# A minibinder against cytochrome c

The target is cytochrome c from Photobacterium.

Target sequence: MPGCLHVCNPLYHFTYATKYAKPKGECLVRYKWNNNKGEEVMKKILVAGGVMLAASVSATPFEKPEDAIEYRQAAFTMIATNFGDLAEMVKGRKEWDQQTFSQRAQFISQLSYMPEEAFKVDGTDKGQTKAKPEIWSDWDGFSVKLDKFQTDMANLAKVSLDGDERATKRAFGEAAKNCKSCHSDYKYR

Starting binder: MRTPEEEKQYQAALKILRDYKAKNGKKGTEEDLEFLFDEAAKYPDQELKILSLIFSVFFDDDFDFDF

Structure prediction before any mutation:
């Protein structure tokens, strides 16, 4: 496979990823694809980059504590919006739609894993947040409640796939208990 | 104004909530969902509507997640 990518100047490299725009001569991309050991070269680059990436992967994506606070608040906003729509169906205020229910429950289940790393960033106990310091001084207790929420949302998502409205409402009731339970211990009013 | 069917659903939900309070006293809360589901199952044609009314009593609409 010919290398379509170039070369020594990163600026021109991006603007000329097409074949007829590539320069004469060689490029790093061609080096990468030039031999049956291209996968081996990729593995060696990944090993060196993997050491640096492993160090980078142990760090969060947040440059400032404000970014981590914004990230977790956005995740919780999306959780609340989706969960509120489920509640409207459960309370009979919105017509029951099992497929929509299942889809939103799956969104919440995935979203429920996002906030944890944003709490672990230093300085995120300060700023524009209603989070109590007990989250960090009692991290084990907070983690247990977060794990229970994640588990209950995974169960709700699973149960709702079966299309049984009764069982889905029961699983919703169990998941809904998590909101008040966590808020009473770990959030200012 | 409730229809006769809606009134039947409403009265069944009220009975279940009274029976829940009698079973659990002042210590009872949302904790015994199994009881509420078992009592609603005694009204098979109305069960899901009765459960919806019960949930309307039990869950707040206010979700504040400003963590």
């Amino acid at each position: 496979m010919p290398g379509c990518l170039h070369v020594c100047n990163p600026l021109y490299h991006f603007t000329y990823a097409t074949k007829y725009a590539k320069p004469k001569g060689e490029c790093l991309v061609r080096y990468k694809w030039n031999n049956n050991k291209g996968e081996e070269v990729m593995k060696k680059i990944l090993v060196a980059g993997g050491v640096m990436l492993a160090a980078s992967v142990s760090a969060t994506p947040f440059e400032k504590p404000e970014d981590a606070i914004e990230y977790r608040q956005a995740a919780f906003t999306m959780i609340a919006t989706n969960f509120g729509d489920l509640a409207e169906m459960v309370k009979g205020r919105k017509e029951w739609d099992q497929q929509t229910f299942s889809q939103r429950a799956q969104f919440i289940s995935q979203l429920s894993y996002m906030p944890e790393e944003a709490f672990k960033v230093d300085g995120t106990d300060k700023g524009q947040t209603k989070a109590k310091p007990e989250i960090w001084s009692d991290w084990d207790g907070f983690s247990v409640k977060l794990d229970k929420f994640q588990t209950d949302m995974a169960n709700l998502a699973k149960v709702s796939l079966d299309g049984d409205e009764r069982a889905t409402k029961r699983a919703f009731g169990e998941a809904a208990k998590n909101c008040k339970s966590c808020h009473s211990d770990y959030k200012y009013r | 104004m409730r229809t006769p069917e809606e009134e039947k659903q409403y009265q069944a939900a009220l009975k279940i909530l009274r029976d829940y309070k009698a079973k659990n006293g002042k210590k009872g809360t949302e904790e015994d969902l199994e009881f509420l589901f078992d009592e609603a199952a005694k009204y098979p044609d109305q069960e899901l509507k009765i459960l919806s009314l019960i949930f309307s009593v039990f869950f707040d609409d206010d979700f504040d997640f400003d963590f």

All structures and effects on binding described here are computed predictions, not measurements.

## The binder's second helix and tail

Can you tell me whether binding gets worse or better with the binder replacements Glu34Asp, Phe37Trp and Phe59Gln? Far worse, the prediction says, so the starting design remains the incumbent. In helix 2, Glu34 grazes target Arg170, while Phe37 rests against target Arg166, Lys169 and Arg170. Phe59, in the tail loop, covers target Gly173 and Ala176. The variant cannot be placed reliably, perhaps because a bulkier ring and a polar amide disturb this packing.

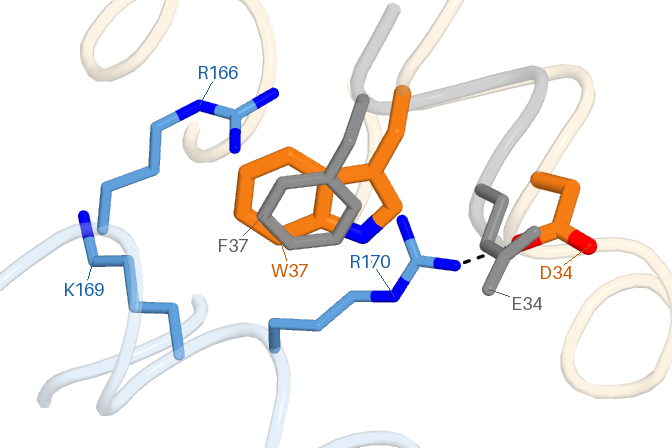
Phe37Trp and Glu34Asp near target Arg166, Lys169 and Arg170, with old side chains gray, new ones orange and target residues blue. The close-ups each come from a single predicted structure, whose polar contacts are dashed; some don't hold up in repeat predictions, and the text doesn't count them.

Does the variant with Glu34Arg, Phe65Leu and Phe67Gln lose or gain affinity? It loses a great deal of predicted affinity. The incumbent's Phe65 lies against target Phe76 and His183, and its terminal Phe67 nestles among target Phe76, Phe119, Ile135 and Tyr186. No dependable complex emerges. Glutamine seems ill suited to that largely hydrophobic pocket, although this step cannot separate the replacements.

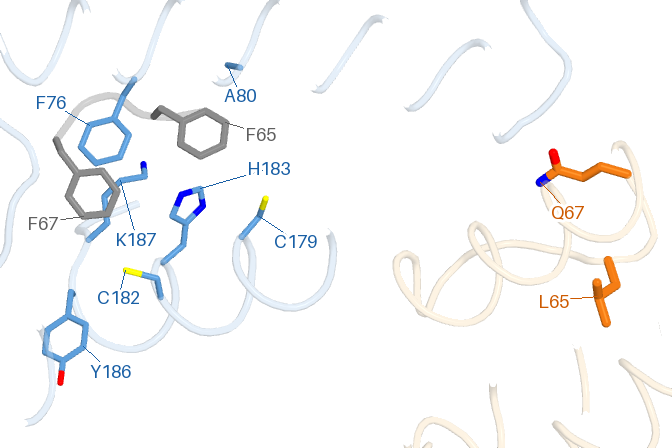
Phe67Gln and Phe65Leu, laid onto the earlier pose, near target Phe76, His183 and Tyr186.

Do Phe37His, Phe59His, Asp61Ala and Phe67Met favor binding or disfavor it? They strongly disfavor it in the model, leaving the binder's position uncertain. Histidine is more polar than phenylalanine, methionine lacks its flat ring, and alanine cannot keep the tail's salt bridges from Asp61 to target Lys91 and Arg93. Any of these could contribute.

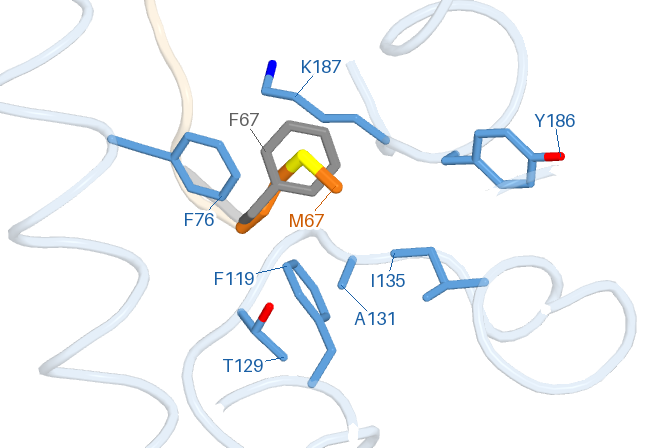
Phe67Met among target Phe76, Phe119, Ile135 and Tyr186.

True or false: Glu34Gln, Glu47Phe, Asp61Leu and Asp64Pro would favor binding. False; predicted binding is far worse. The incumbent pairs Glu47 of helix 3 with target Arg166, Asp61 with target Lys91 and Arg93, and Asp64 with target Lys130 and Lys187. Removing so much negative charge opposite basic residues may explain why no convincing arrangement is found.

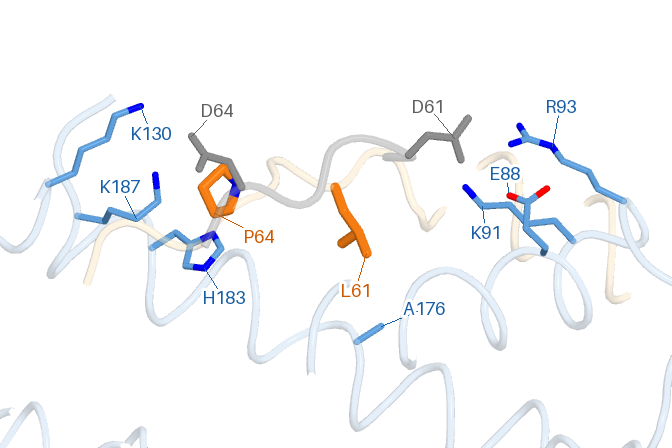
Asp61Leu and Asp64Pro, laid onto the earlier pose, near target Lys91, Arg93, Lys130 and Lys187.

## The third helix and the loop beyond it

What is the net effect of Ser56Glu and Phe59Ile? A net gain in predicted binding, and both enter the incumbent. In helix 3, Ser56 only brushes target Lys91, whereas the longer, acidic Glu56 lies against it and forms a salt bridge with target Arg93. Ile59 keeps a backbone hydrogen bond to target Lys91 and moves its packing from target Gly173 and Ala176 to Lys91 and Phe172. Either replacement could be responsible.

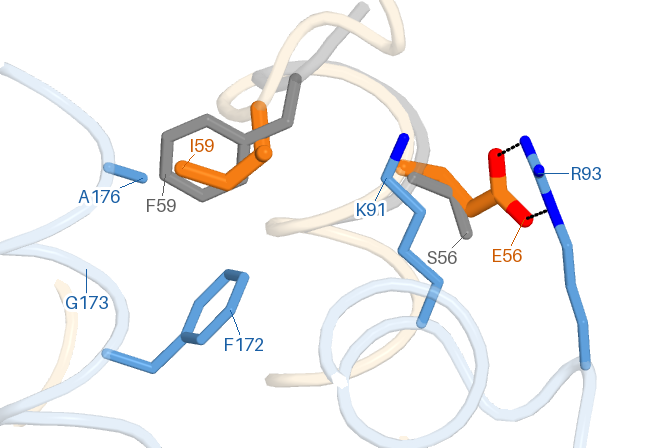
Phe59Ile and Ser56Glu near target Lys91, Arg93 and Phe172.

Does binding get worse or better with Glu56Ala and Asp66Phe? Most likely neither: the prediction is about the same, and the incumbent stays. Ala56 still touches target Lys91 but loses the bridge to target Arg93. Phe66 trades hydrogen bonds with target Gln73 and Lys130 for packing against that glutamine. These polar contacts may be dispensable, or new packing, including binder Phe67 against target Cys182, may compensate.

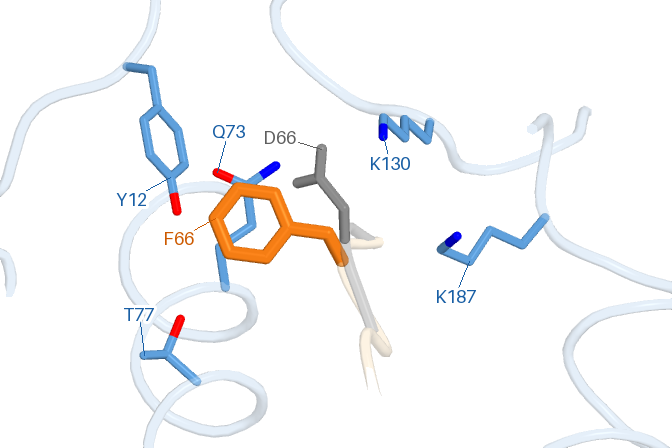
Asp66Phe near target Gln73, Thr77 and Lys130.

Is affinity lost or gained with Glu31Ile, Leu48Phe, Asp66Asn and Phe67Gln? It is predicted to be lost. Ile31, in the loop before helix 2, preserves the contacts with target Lys177, but Phe48 in helix 3 loses a backbone hydrogen bond to target Lys169. The tail changes most: Asn66 holds nothing steadily, and Gln67 merely skims target Lys130 and Lys187. The vacated hydrophobic pocket is a plausible cause.

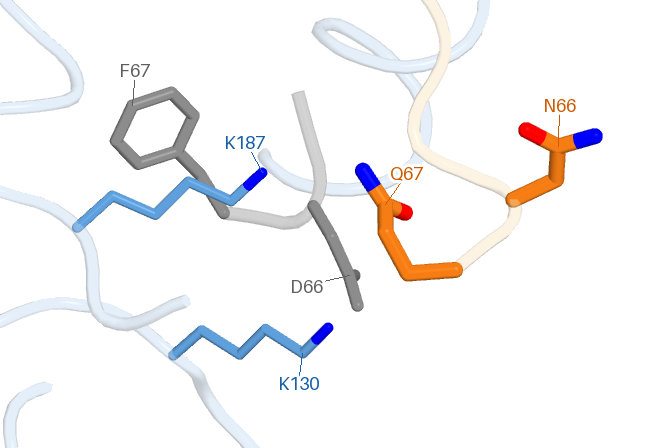
Phe67Gln and Asp66Asn near target Lys130 and Lys187, with the old binder laid onto the new pose.

Do Leu36Phe, Glu56Gly, Phe63Lys and Phe65Tyr favor binding or disfavor it? They favor it in the model, and all are carried forward. The contacts explain this poorly. Position 36 in helix 2 has no lasting contact either way, Gly56 gives up the bridge to target Arg93, and Lys63 leaves the patch around target Phe83. Tyr65 moves from target Phe76, Ala80 and His183 to Thr77. A new salt bridge between binder Asp66 and target Lys187 may help.

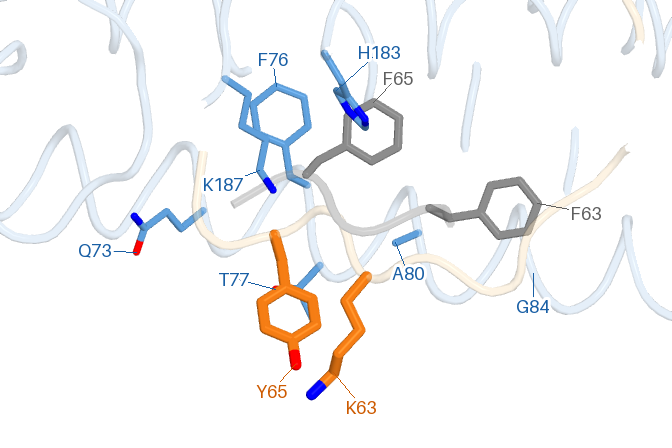
Phe65Tyr and Phe63Lys near target Phe76, Thr77, Ala80 and Gly84.

## Around binder Leu33 and along the tail

True or false: Glu31Arg, Leu33Ser and Asp66Ser would favor binding. False; they are expected to disfavor it heavily, and no trustworthy complex results. The incumbent's Leu33, in helix 2, covers target Arg170, Gly173 and Glu174, which small, polar serine probably cannot do. Ser66 also lacks the charge to pair with target Lys130 and Lys187, while Arg31 would bring positive charge near target Lys177.

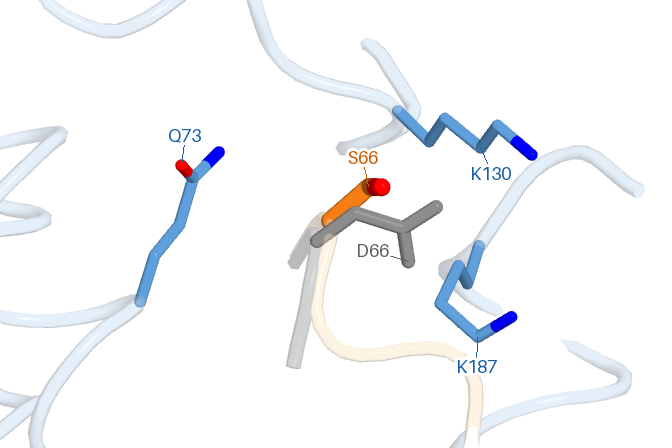
Asp66Ser near target Gln73, Lys130 and Lys187.

What is the net effect of giving the incumbent Asp60Ile and Lys63Phe? A large net loss in computed binding. In the tail, Phe63 regains packing against target Ala80, Phe83 and Gly84, but Ile60 surrenders a salt bridge with target Lys180 and finds no stable partner. Leaving that lysine unengaged may cost more than the ring recovers.

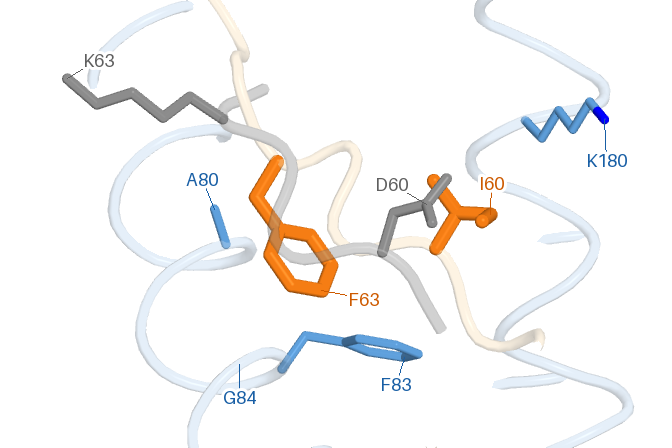
Lys63Phe and Asp60Ile near target Ala80, Phe83, Gly84 and Lys180.

Can you tell whether binding gets worse or better with Leu33Ile, Ala41Leu and Asp66His? Far worse, by prediction, with no reliable placement. In helix 2, isoleucine branches closer to the backbone and may fit poorly near target Gly173, while Leu41 adds bulk where alanine just reaches target Arg166. His66 gives up the charge that pairs with target Lys130 and Lys187. Their separate effects are unknown.

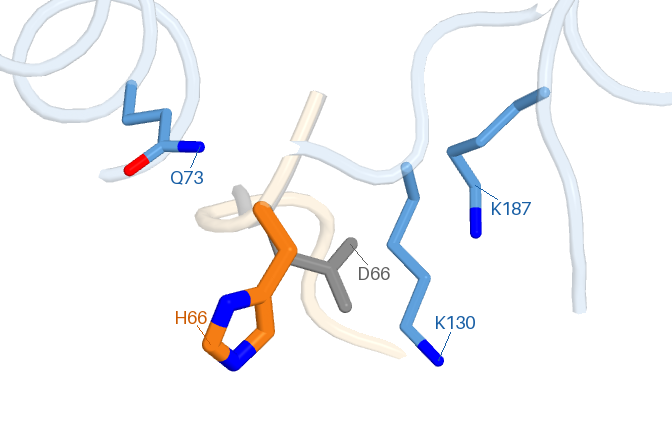
Asp66His near target Gln73, Lys130 and Lys187.

Does the variant with Leu33Trp, Leu48Gln and Ile59Asp lose or gain affinity? Its modelled affinity falls sharply. The binder shifts: Trp33 reaches target Val90, Lys91 and Phe172, Gln48 leaves target Glu165 and Arg166 for Gly92, and Asp59 pairs with target Arg93. Binder Phe37 and Glu47 also stop packing against target Arg166. The new contacts apparently cannot make up for displacing the helices.

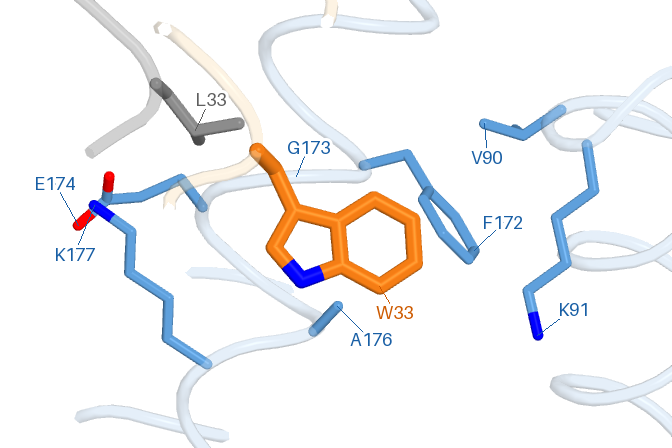
Leu33Trp near target Val90, Lys91, Phe172 and Gly173.

## Along the target helix from Glu165 to Lys180

Do Ile59Glu, Asp60Ile and Lys63Phe favor binding or disfavor it? They are predicted to favor it, and this variant becomes the incumbent. Glu59 leaves target Lys91 and makes a backbone hydrogen bond to target Lys180. Ile60 settles against target Phe172 and Ala176, and Phe63 against target Ala80, Phe83 and Cys179. Since Asp60Ile and Lys63Phe fare badly as a pair, Ile59Glu makes the difference in this setting, perhaps by letting Ile60 take over the hydrophobic surface.

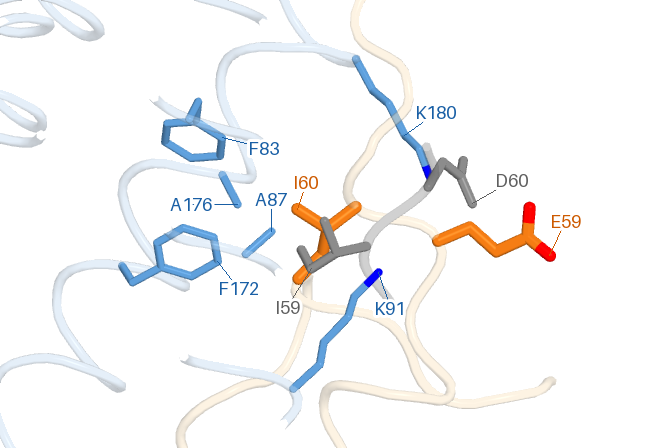
Ile59Glu and Asp60Ile near target Lys91, Phe172, Ala176 and Lys180.

True or false: Glu30Asp, Leu51Phe and Tyr65Phe would favor binding. False; computed binding is far worse, and the complex is uncertain. Asp30 shortens a loop side chain resting on target Lys177, Phe51 enlarges a helix 3 residue that hardly meets target Arg166, and Phe65 removes a hydroxyl from the ring lying against target Thr77 and Ala80. These contacts do not readily explain so large a loss.

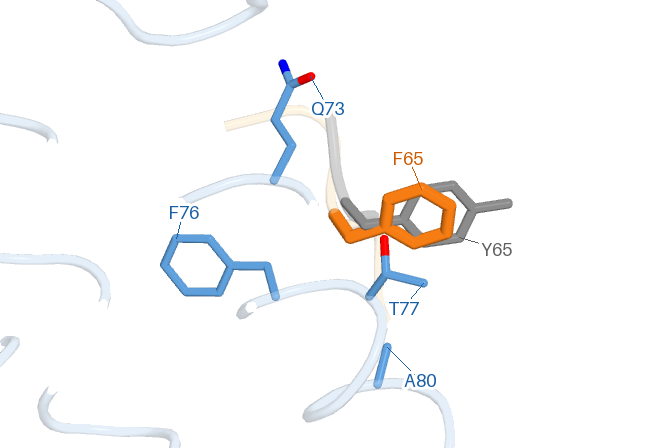
Tyr65Phe near target Gln73, Phe76, Thr77 and Ala80.

What is the net effect of Glu47Val, Leu48Met and Glu59Arg? A large net loss in predicted binding, with no credible docking. Val47 cannot keep the salt bridge to target Arg166, Met48 reshapes the side chain lying against target Glu165 and Arg166, and Arg59 reverses the charge near target Lys180. A poorer charge match is a reasonable inference.

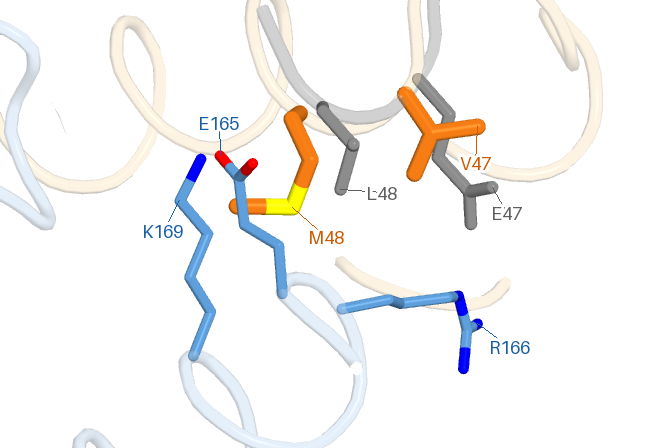
Leu48Met and Glu47Val, laid onto the earlier pose, near target Glu165, Arg166 and Lys169.

## The whole interface

The best design is predicted to bind far better than the start, through a confidently modelled interface. It carries Leu36Phe, Ser56Gly, Phe59Glu, Asp60Ile and Phe65Tyr.

Final binder: MRTPEEEKQYQAALKILRDYKAKNGKKGTEEDLEFFFDEAAKYPDQELKILSLIFGVFEIDDFDYDF

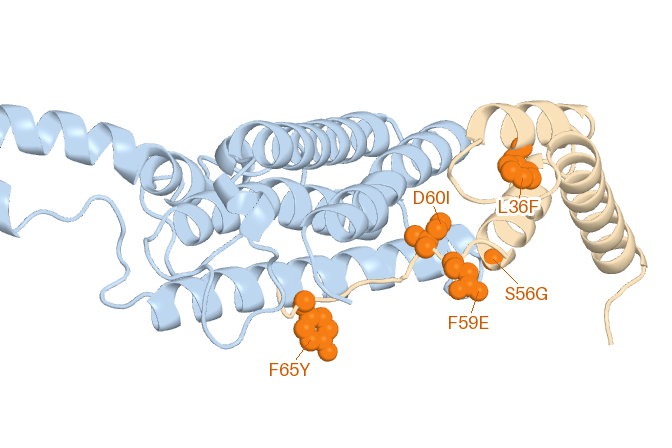
The final complex, with the target pale blue, the binder pale orange and side chains that differ from the start as orange spheres.

The predictions favor hydrophobic side chains at binder positions 33, 37, 48 and 55, lying along the target helix from Glu165 to Lys177. In the tail, they favor Ile60 on target Phe172 when Glu59 accompanies it, Phe63 by target Phe83, Tyr65 by target Thr77, and Phe67 in the pocket lined by target Phe76, Phe119 and Tyr186. Acids at binder positions 47, 64 and 66 complement target Arg166, Lys187 and Lys130, although position 66 tolerates phenylalanine in one combination.

The predictions discourage losing the ring at binder position 67, replacing Leu33 or Leu48, stripping several acids together, and leaving target Lys180 without a partner. These cautions come from combined replacements, so each side chain is best judged together with its neighbors.